Substitutions in a nanobody against a DUF2703 domain-containing protein

The target was a bacterial DUF2703 domain-containing protein: MADSKKIIIEFLHTDLSRCIRCQMSEVSLEASLKHLDQAIQELGLNVTVKKIPIVTKEAAKKRGFTTSPTIKINGRDIEEIIHGSPRHTKSYCGSCSAVCQEDTECRTFFYDGKTYGYIPRKMIVEAIKKLYPQTKKSSD

The starting binder was a nanobody, numbered sequentially along its chain: QVQLVETGGGLVQPGGSLRLSCTASGFTFSDEAMTWYRQAPGKQRELVAVIEDDGYVTNYTDSVRGRFTISRDNTKNMVYLQMNSLKPEDTAVYYCNVFDSNSWGQGTQVTVSS

In silico complex, binder last:
């Protein structure tokens, strides 16, 4: 009915059986939606989550997938929503928890003065609240 | 320098329980997600559980989900693993670790045997 109330979340990830960063990001996404559940329901927002496993080099190339994990909300990368960056950029991190091997698509996320090797729950919550400001009044 | 000291391991019968503890020092503990890994003889070290820096988000490997609970106390710089309904396949040396790091303690042996 009202497409302006539609939230499409795309979670692009590598092999969840091996990637702790992807596993933690998936749980963070689930926890963020649980945190916002009442506000989403009260505002009549329709959330669709598409979990897109990228398990081959062919699939990665086809989708232009260069960093893992990635969350897009309504087609916009979470770092674009939070920080204004329009592209997937490998983040430099001074801590060893964010170090990536040369041949990997490892991604770090900077949020609230800290660098994460996964997508933190609070970053996802803030991104949704930026796109749908009415959730600030209901869920906080 | 990061220091991690695991305690609480032991010999227990199948179906029993153990609570592992890890004392952490040498870093800002409340800023870091923490993990438990285990390594059985002849096997690679495998992830068991992970907990977010504030404790809100946790995750578990499938073989322990519903039986093991990770928790933390940021005032004591401690992380815990409550292990219930233990099985022989849980027999391993258990290690705590800072998320995605290469700093390891000595570990603590858990043996589940009748």
């Amino acid at each position: 009915m009202a497409d302006s109330k539609k939230i499409i979340i795309e979670f692009l990830h590598t092999d969840l059986s091996r990637c702790i960063r992807c596993q933690m990001s998936e749980v963070s996404l689930e926890a963020s939606l649980k945190h916002l559940d009442q506000a989403i329901q009260e505002l009549g927002l329709n959330v669709t989550v598409k979990k897109i496993p990228i398990v081959t080099k062919e699939a990665a190339k086809k989708r232009g997938f260069t960093t893992s994990p990635t969350i897009k909300i309504n087609g916009r990368d979470i770092e674009e929503i939070i920080h204004g960056s329009p592209r997937h950029t490998k983040s430099y991190c001074g801590s060893c928890s964010a170090v990536c091997q040369e041949d990997t698509e490892c991604r770090t996320f900077f949020y609230d003065g800290k660098t994460y090797g996964y997508i933190p729950r609070k970053m996802i919550v803030e991104a949704i609240k930026k796109l749908y400001p009415q959730t600030k009044k209901s869920s906080d | 320098q990061v220091q991690l000291v695991e305690t609480g391991g032991g010999l227990v019968q199948p179906g029993g329980s153990l609570r592992l503890s890890c004392t952490a020092s040498g870093f800002t503990f409340s800023d870091e997600a923490m993990t438990w890994y285990r390594q059985a003889p002849g096997k690679q070290r495998e992830l068991v559980a992970v907990i977010e820096d504030d404790g809100y988000v946790t995750n578990y490997t499938d073989s322990v989900r519903g039986r093991f609970t990770i928790s933390r106390d940021n005032t004591k710089n401690m992380v815990y693993l409550q292990m219930n309904s233990l099985k022989p396949e849980d027999t391993a040396v258990y290690y705590c670790n800072v998320f995605d790091s290469n700093s390891w303690g000595q570990g603590t042996q858990v043996t589940v045997s009748s």

Every structure and outcome here was predicted, and none was measured.

Candidate 1 substituted E to D at position 52, Y to E at 56 and D to F at 100. Binder E52 had touched target M24 and hydrogen-bonded to Y118, Y56 had rested against target R121, and D100 had formed a salt bridge with target R21. The set was classified as strongly reducing predicted affinity. No reliable pose emerged, so the lost aromatic ring and salt bridge were only possible causes.

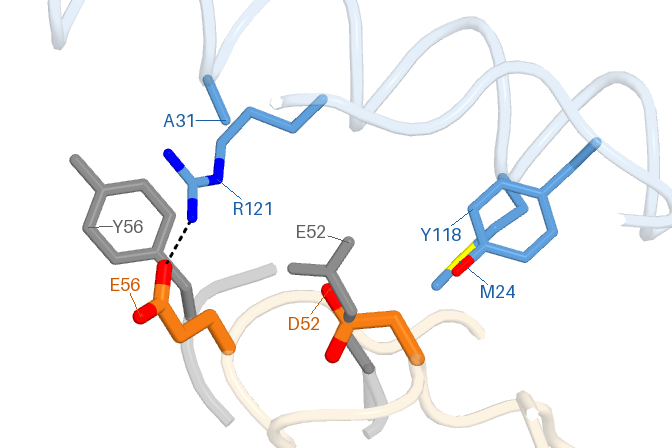
E to D at position 52 and Y to E at 56, with old side chains gray, new ones orange, and target M24, Y118 and R121 blue. Each close-up shows one of several predicted models, with close polar atoms joined by dashes; the description keeps to bonds found in a majority of the models.

Candidate 2 substituted E to I at position 32, D to K at 53 and Y to F at 56. Binder E32 had no steady contact, D53 had paired with target K114, and Y56 had touched target R121. This binder was predicted to engage the target far less tightly than the starting design, still the incumbent. Its placement was uncertain, but a lysine facing a lysine could have caused repulsion.

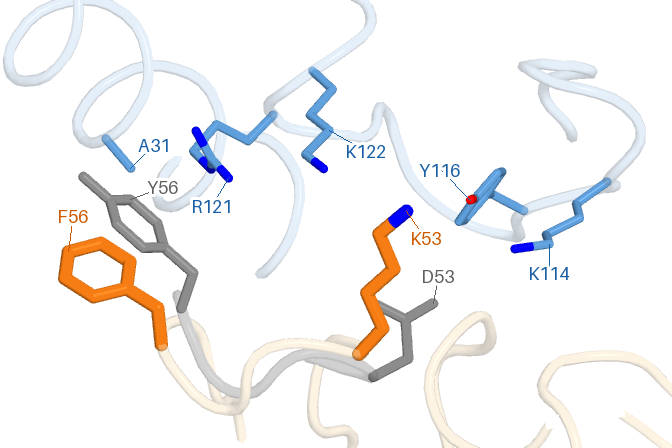
D to K at position 53 and Y to F at 56, with target K114 and R121.

Candidate 3 substituted D to P at position 31, N to T at 59 and D to Q at 100. The old residues had, respectively, grazed target K114, touched V27 and paired with R21. Together the substitutions were predicted to disfavor binding. No dependable complex was obtained, though removing the charge opposite target R21 may have contributed.

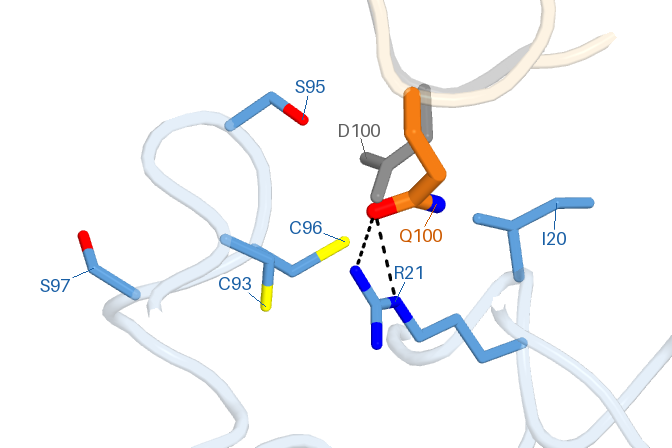
D to Q at position 100, with target I20, R21 and C93.

Candidate 4 substituted E to K at position 32, V to M at 50 and D to E at 100. Binder E32 had lacked a steady partner, V50 had lain against target I20 and M24, and D100 had paired with target R21. The predicted hold on the target was stronger, and this became the incumbent. Binder K32 made no steady contact, M50 kept valine's partners, and E100 retained the salt bridge while packing against target I20 and R21. Longer side chains may have fitted this helix better, but none was tested alone.

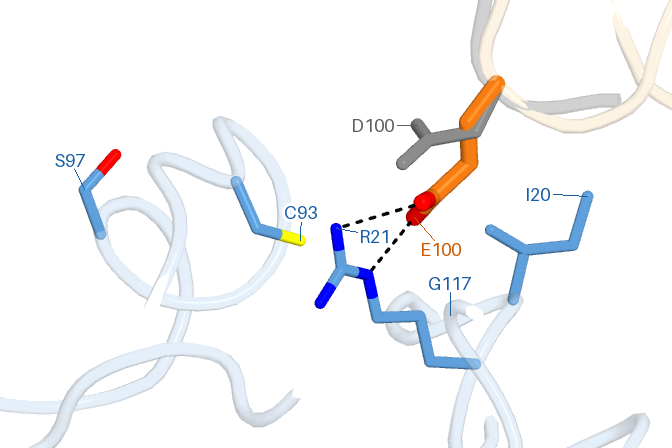
D to E at position 100, with target I20 and R21.

Candidate 5 substituted S to T at position 30, A to F at 33 and D to N at 54. The old residues had, respectively, grazed target K114, touched Y118, and formed salt bridges with R121 and K122. The prediction classed the set as strongly affinity-reducing. No trustworthy pose resulted; crowding by phenylalanine and loss of the negative charge were both plausible causes.

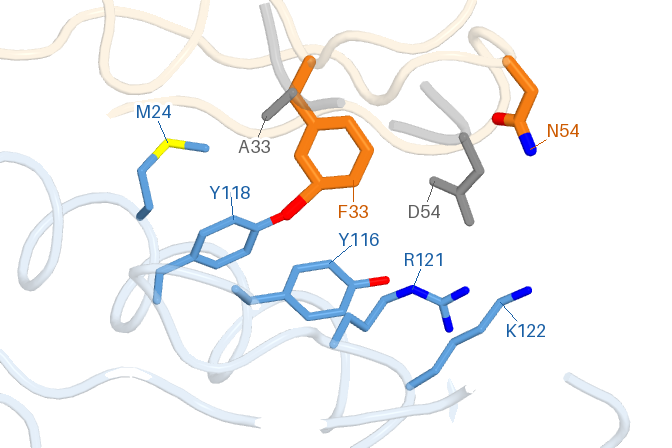
A to F at position 33 and D to N at 54, with target Y118, R121 and K122.

Candidate 6 substituted S to Y at position 30, V to L at 57 and F to L at 99. Binder S30 had grazed target K114, V57 had touched target M24, V27 and R121, and F99 in CDR3 had contacted target I20, R21, M24, G117 and Y118. The variant was expected to bind far less tightly than the incumbent. Binder Y30 found no steady partner, L57 exchanged target M24 for A31, and L99 kept only target I20 and G117. Binder T35 reached target I20, but polar links to target K114, Y116 and K122 disappeared. Leucine probably could not replace the broad aromatic surface.

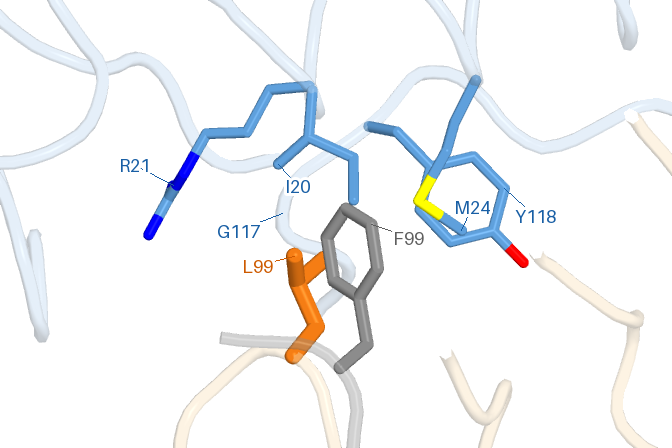
F to L at position 99, with target I20, R21, M24, G117 and Y118.

Candidate 7 substituted M to V at position 50, E to D at 52 and E to D at 100. Binder M50 had touched target I20 and M24, E52 had touched target Y118, and E100 had contacted target I20 and paired with R21. The computed influence on binding was about neutral, and the incumbent stayed. Binder V50 kept both partners, D52 added target M24, and D100 traded target I20 for C93 while keeping its salt bridge. Preserving charge and hydrophobic character probably made the shortening tolerable.

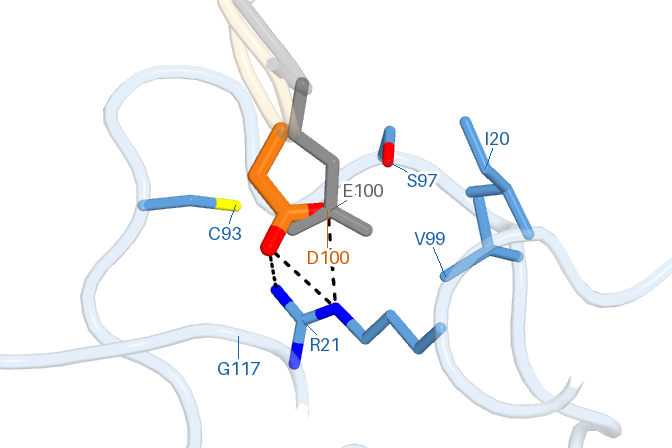
E to D at position 100, with target I20, R21 and C93.

Candidate 8 substituted M to V at position 50, D to A at 53 and Y to E at 56. Binder M50 had touched target I20 and M24, D53 had paired with target K114 and hydrogen-bonded to Y116, and Y56 had touched target A31 and R121. The modelled hold was much weaker, with no reliable pose. Since valine at 50 had been tolerated in candidate 7, suspicion fell more on the other two substitutions.

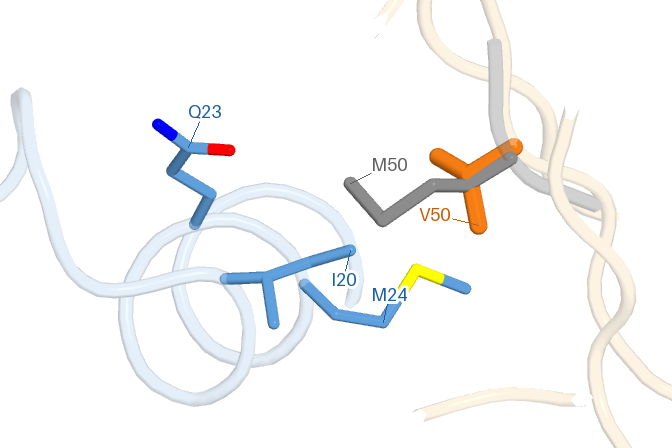
M to V at position 50, with target I20, Q23 and M24.

Candidate 9 substituted only F to Q at position 99, whose ring had contacted target I20, R21, M24, G117 and Y118. It was classified as sharply reducing predicted affinity. The binder could not be placed with confidence, but the loss belonged to this one position. A polar amide was probably a poor match for this largely hydrophobic patch.

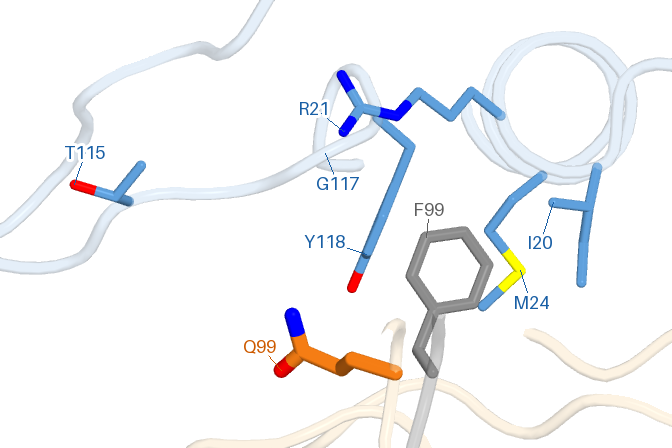
F to Q at position 99, laid onto the earlier design's pose, with target I20, R21, M24 and Y118.

Candidate 10 substituted only D to E at position 54, which had formed salt bridges with target R121 and K122. This binder was predicted to engage the target more tightly and became the incumbent. Binder E54 kept only the bridge to target K122, so the contacts did not explain the gain. The extra methylene may have allowed a more comfortable geometry.

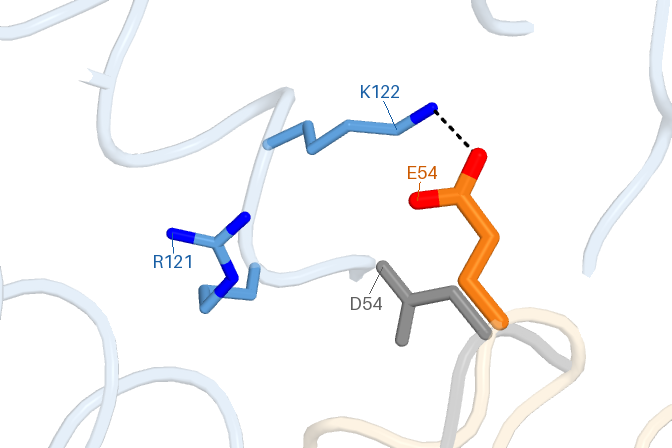
D to E at position 54, with target R121 and K122.

Candidate 11 substituted D to H at position 31, I to L at 51 and N to Y at 59. The old residues had, respectively, formed a salt bridge with target K114, grazed M24 and touched V27. The combination strongly disfavored predicted binding. No convincing pose emerged, leaving the lost charge and the bulk of tyrosine as unconfirmed explanations.

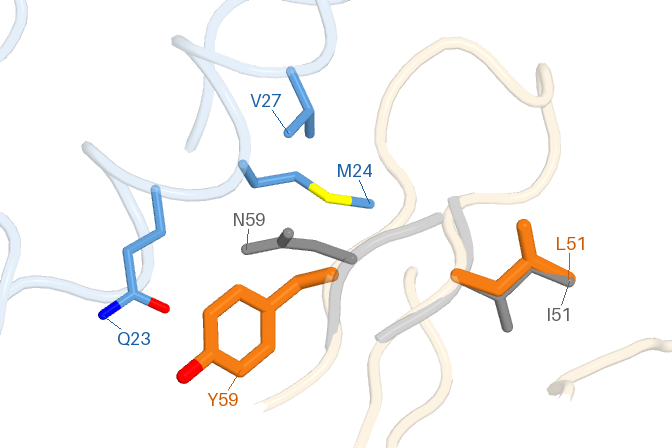
N to Y at position 59 and I to L at 51, laid onto the earlier design's pose, with target Q23, M24 and V27.

Candidate 12 substituted S to R at position 30, T to Y at 58 and N to Q at 59. Binder S30 had brushed target K114, while T58 had grazed target V27 and N59 had rested against it. The predicted hold was much weaker. Binder R30 and Q59 made no steady contact, whereas Y58 touched target V27, S28 and A31 and hydrogen-bonded to R121. The pose shifted: binder E52 paired with target R121 and Y60 met target V27, but a salt bridge to target K114 and packing against Y118 were lost. The new contacts apparently did not repay that displacement.

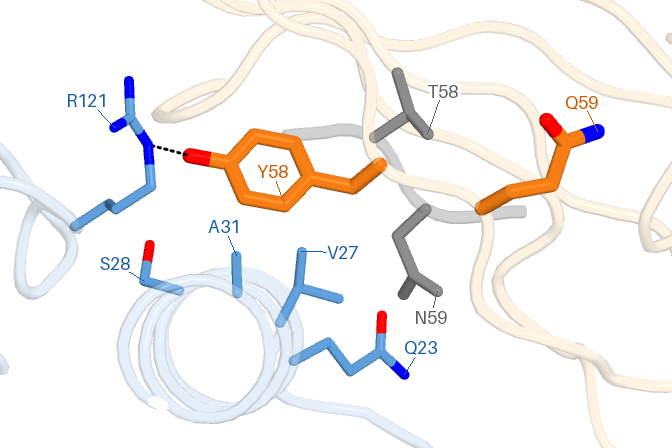
T to Y at position 58 and N to Q at 59, with target V27, S28, A31 and R121.

Candidate 13 substituted E to D at position 52, V to A at 57 and S to G at 101. Binder E52 had touched target M24 and Y118, V57 had touched target V27 and R121, and S101 had no steady partner. The set was classified as enhancing predicted affinity and became the incumbent. Binder D52 kept both partners, A57 touched only target V27, and G101 made no steady contact, while E54 gained a salt bridge to target R121. Smaller side chains may have made room for that pairing, though no single substitution could be credited.

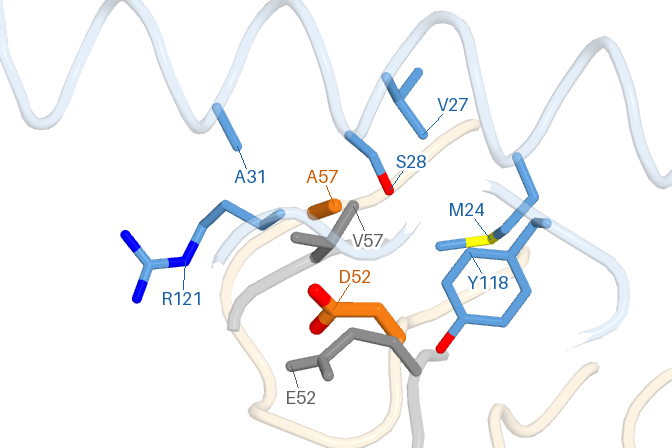
V to A at position 57 and E to D at 52, with target M24, V27, Y118 and R121.

Candidate 14 substituted M to V at position 50, E to D at 54 and E to F at 100. Binder M50 had touched target I20, Q23 and M24, E54 had paired with target R121 and K122, and E100 had touched target I20 and paired with R21. The variant was predicted to bind far less tightly than the incumbent. Binder V50 reached only target M24, which binder F99 no longer touched. Binder D54 kept both bridges, but F100 merely lay against target R21. Lost charge pairing and thinner packing were the likely costs.

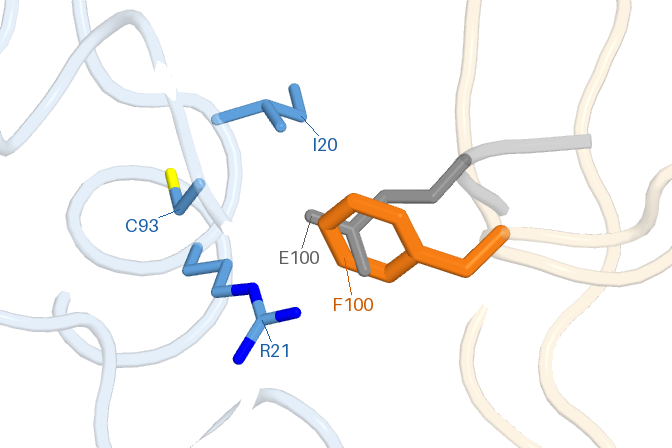
E to F at position 100, with target I20, R21 and C93.

Candidate 15 substituted M to V at position 50, A to I at 57 and E to Y at 100. Binder M50 had touched target I20, Q23 and M24, A57 had touched target V27, and E100 had contacted target I20 and paired with R21. The substitutions were computed to disfavor binding strongly. Binder V50 kept only target M24, I57 added target R121, and Y100 packed against and hydrogen-bonded to target R21. That bond was probably no replacement for a salt bridge, although the other substitutions may have shared the blame.

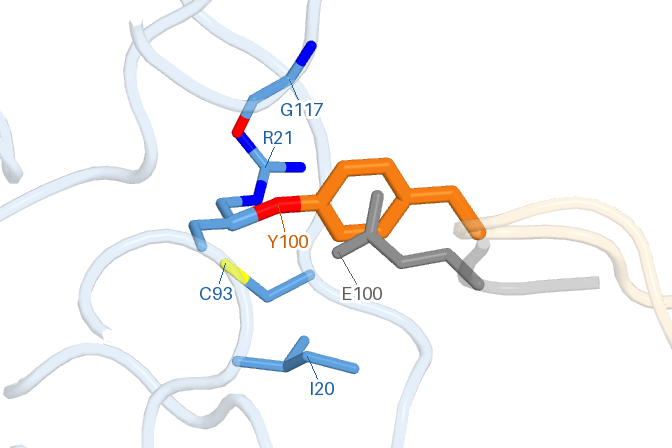
E to Y at position 100, with target I20, R21 and C93.

Candidate 13 was the best design overall, with a confidently modelled interface and far better predicted binding than the start. It carried E to K at position 32, V to M at 50, E to D at 52, D to E at 54, V to A at 57, D to E at 100 and S to G at 101.

Its sequence was: QVQLVETGGGLVQPGGSLRLSCTASGFTFSDKAMTWYRQAPGKQRELVAMIDDEGYATNYTDSVRGRFTISRDNTKNMVYLQMNSLKPEDTAVYYCNVFEGNSWGQGTQVTVSS

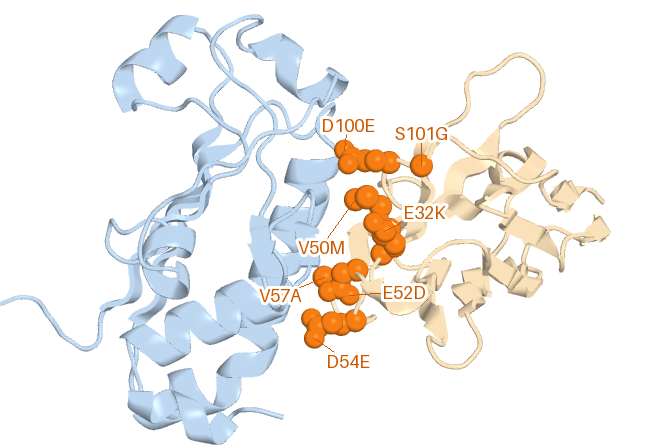
The whole final complex, with the target pale blue, the binder pale orange and side chains that differ from the start as orange spheres.

The predictions favored a CDR3 with phenylalanine at 99, covering target I20, M24 and Y118, and an acid at 100 facing target R21. In CDR2 they favored glutamate at 54 beside target R121 and K122, the only gain traced to a single substitution. The best design also placed methionine at 50 against target I20, Q23 and M24, aspartate at 52 against target M24 and Y118, and alanine at 57 against target V27. It retained aspartates at 31 and 53 near target K114 and Y116, and tyrosine at 56 against target R121.

The predictions disfavored losing the ring at 99 and, on the evidence of combined substitutions, removing the acids at 31, 53, 54 or 100, replacing tyrosine at 56, or adding bulky rings at 33, 58 or 59. Overall, they favored close hydrophobic packing bordered by acids that met the target's arginines and lysines.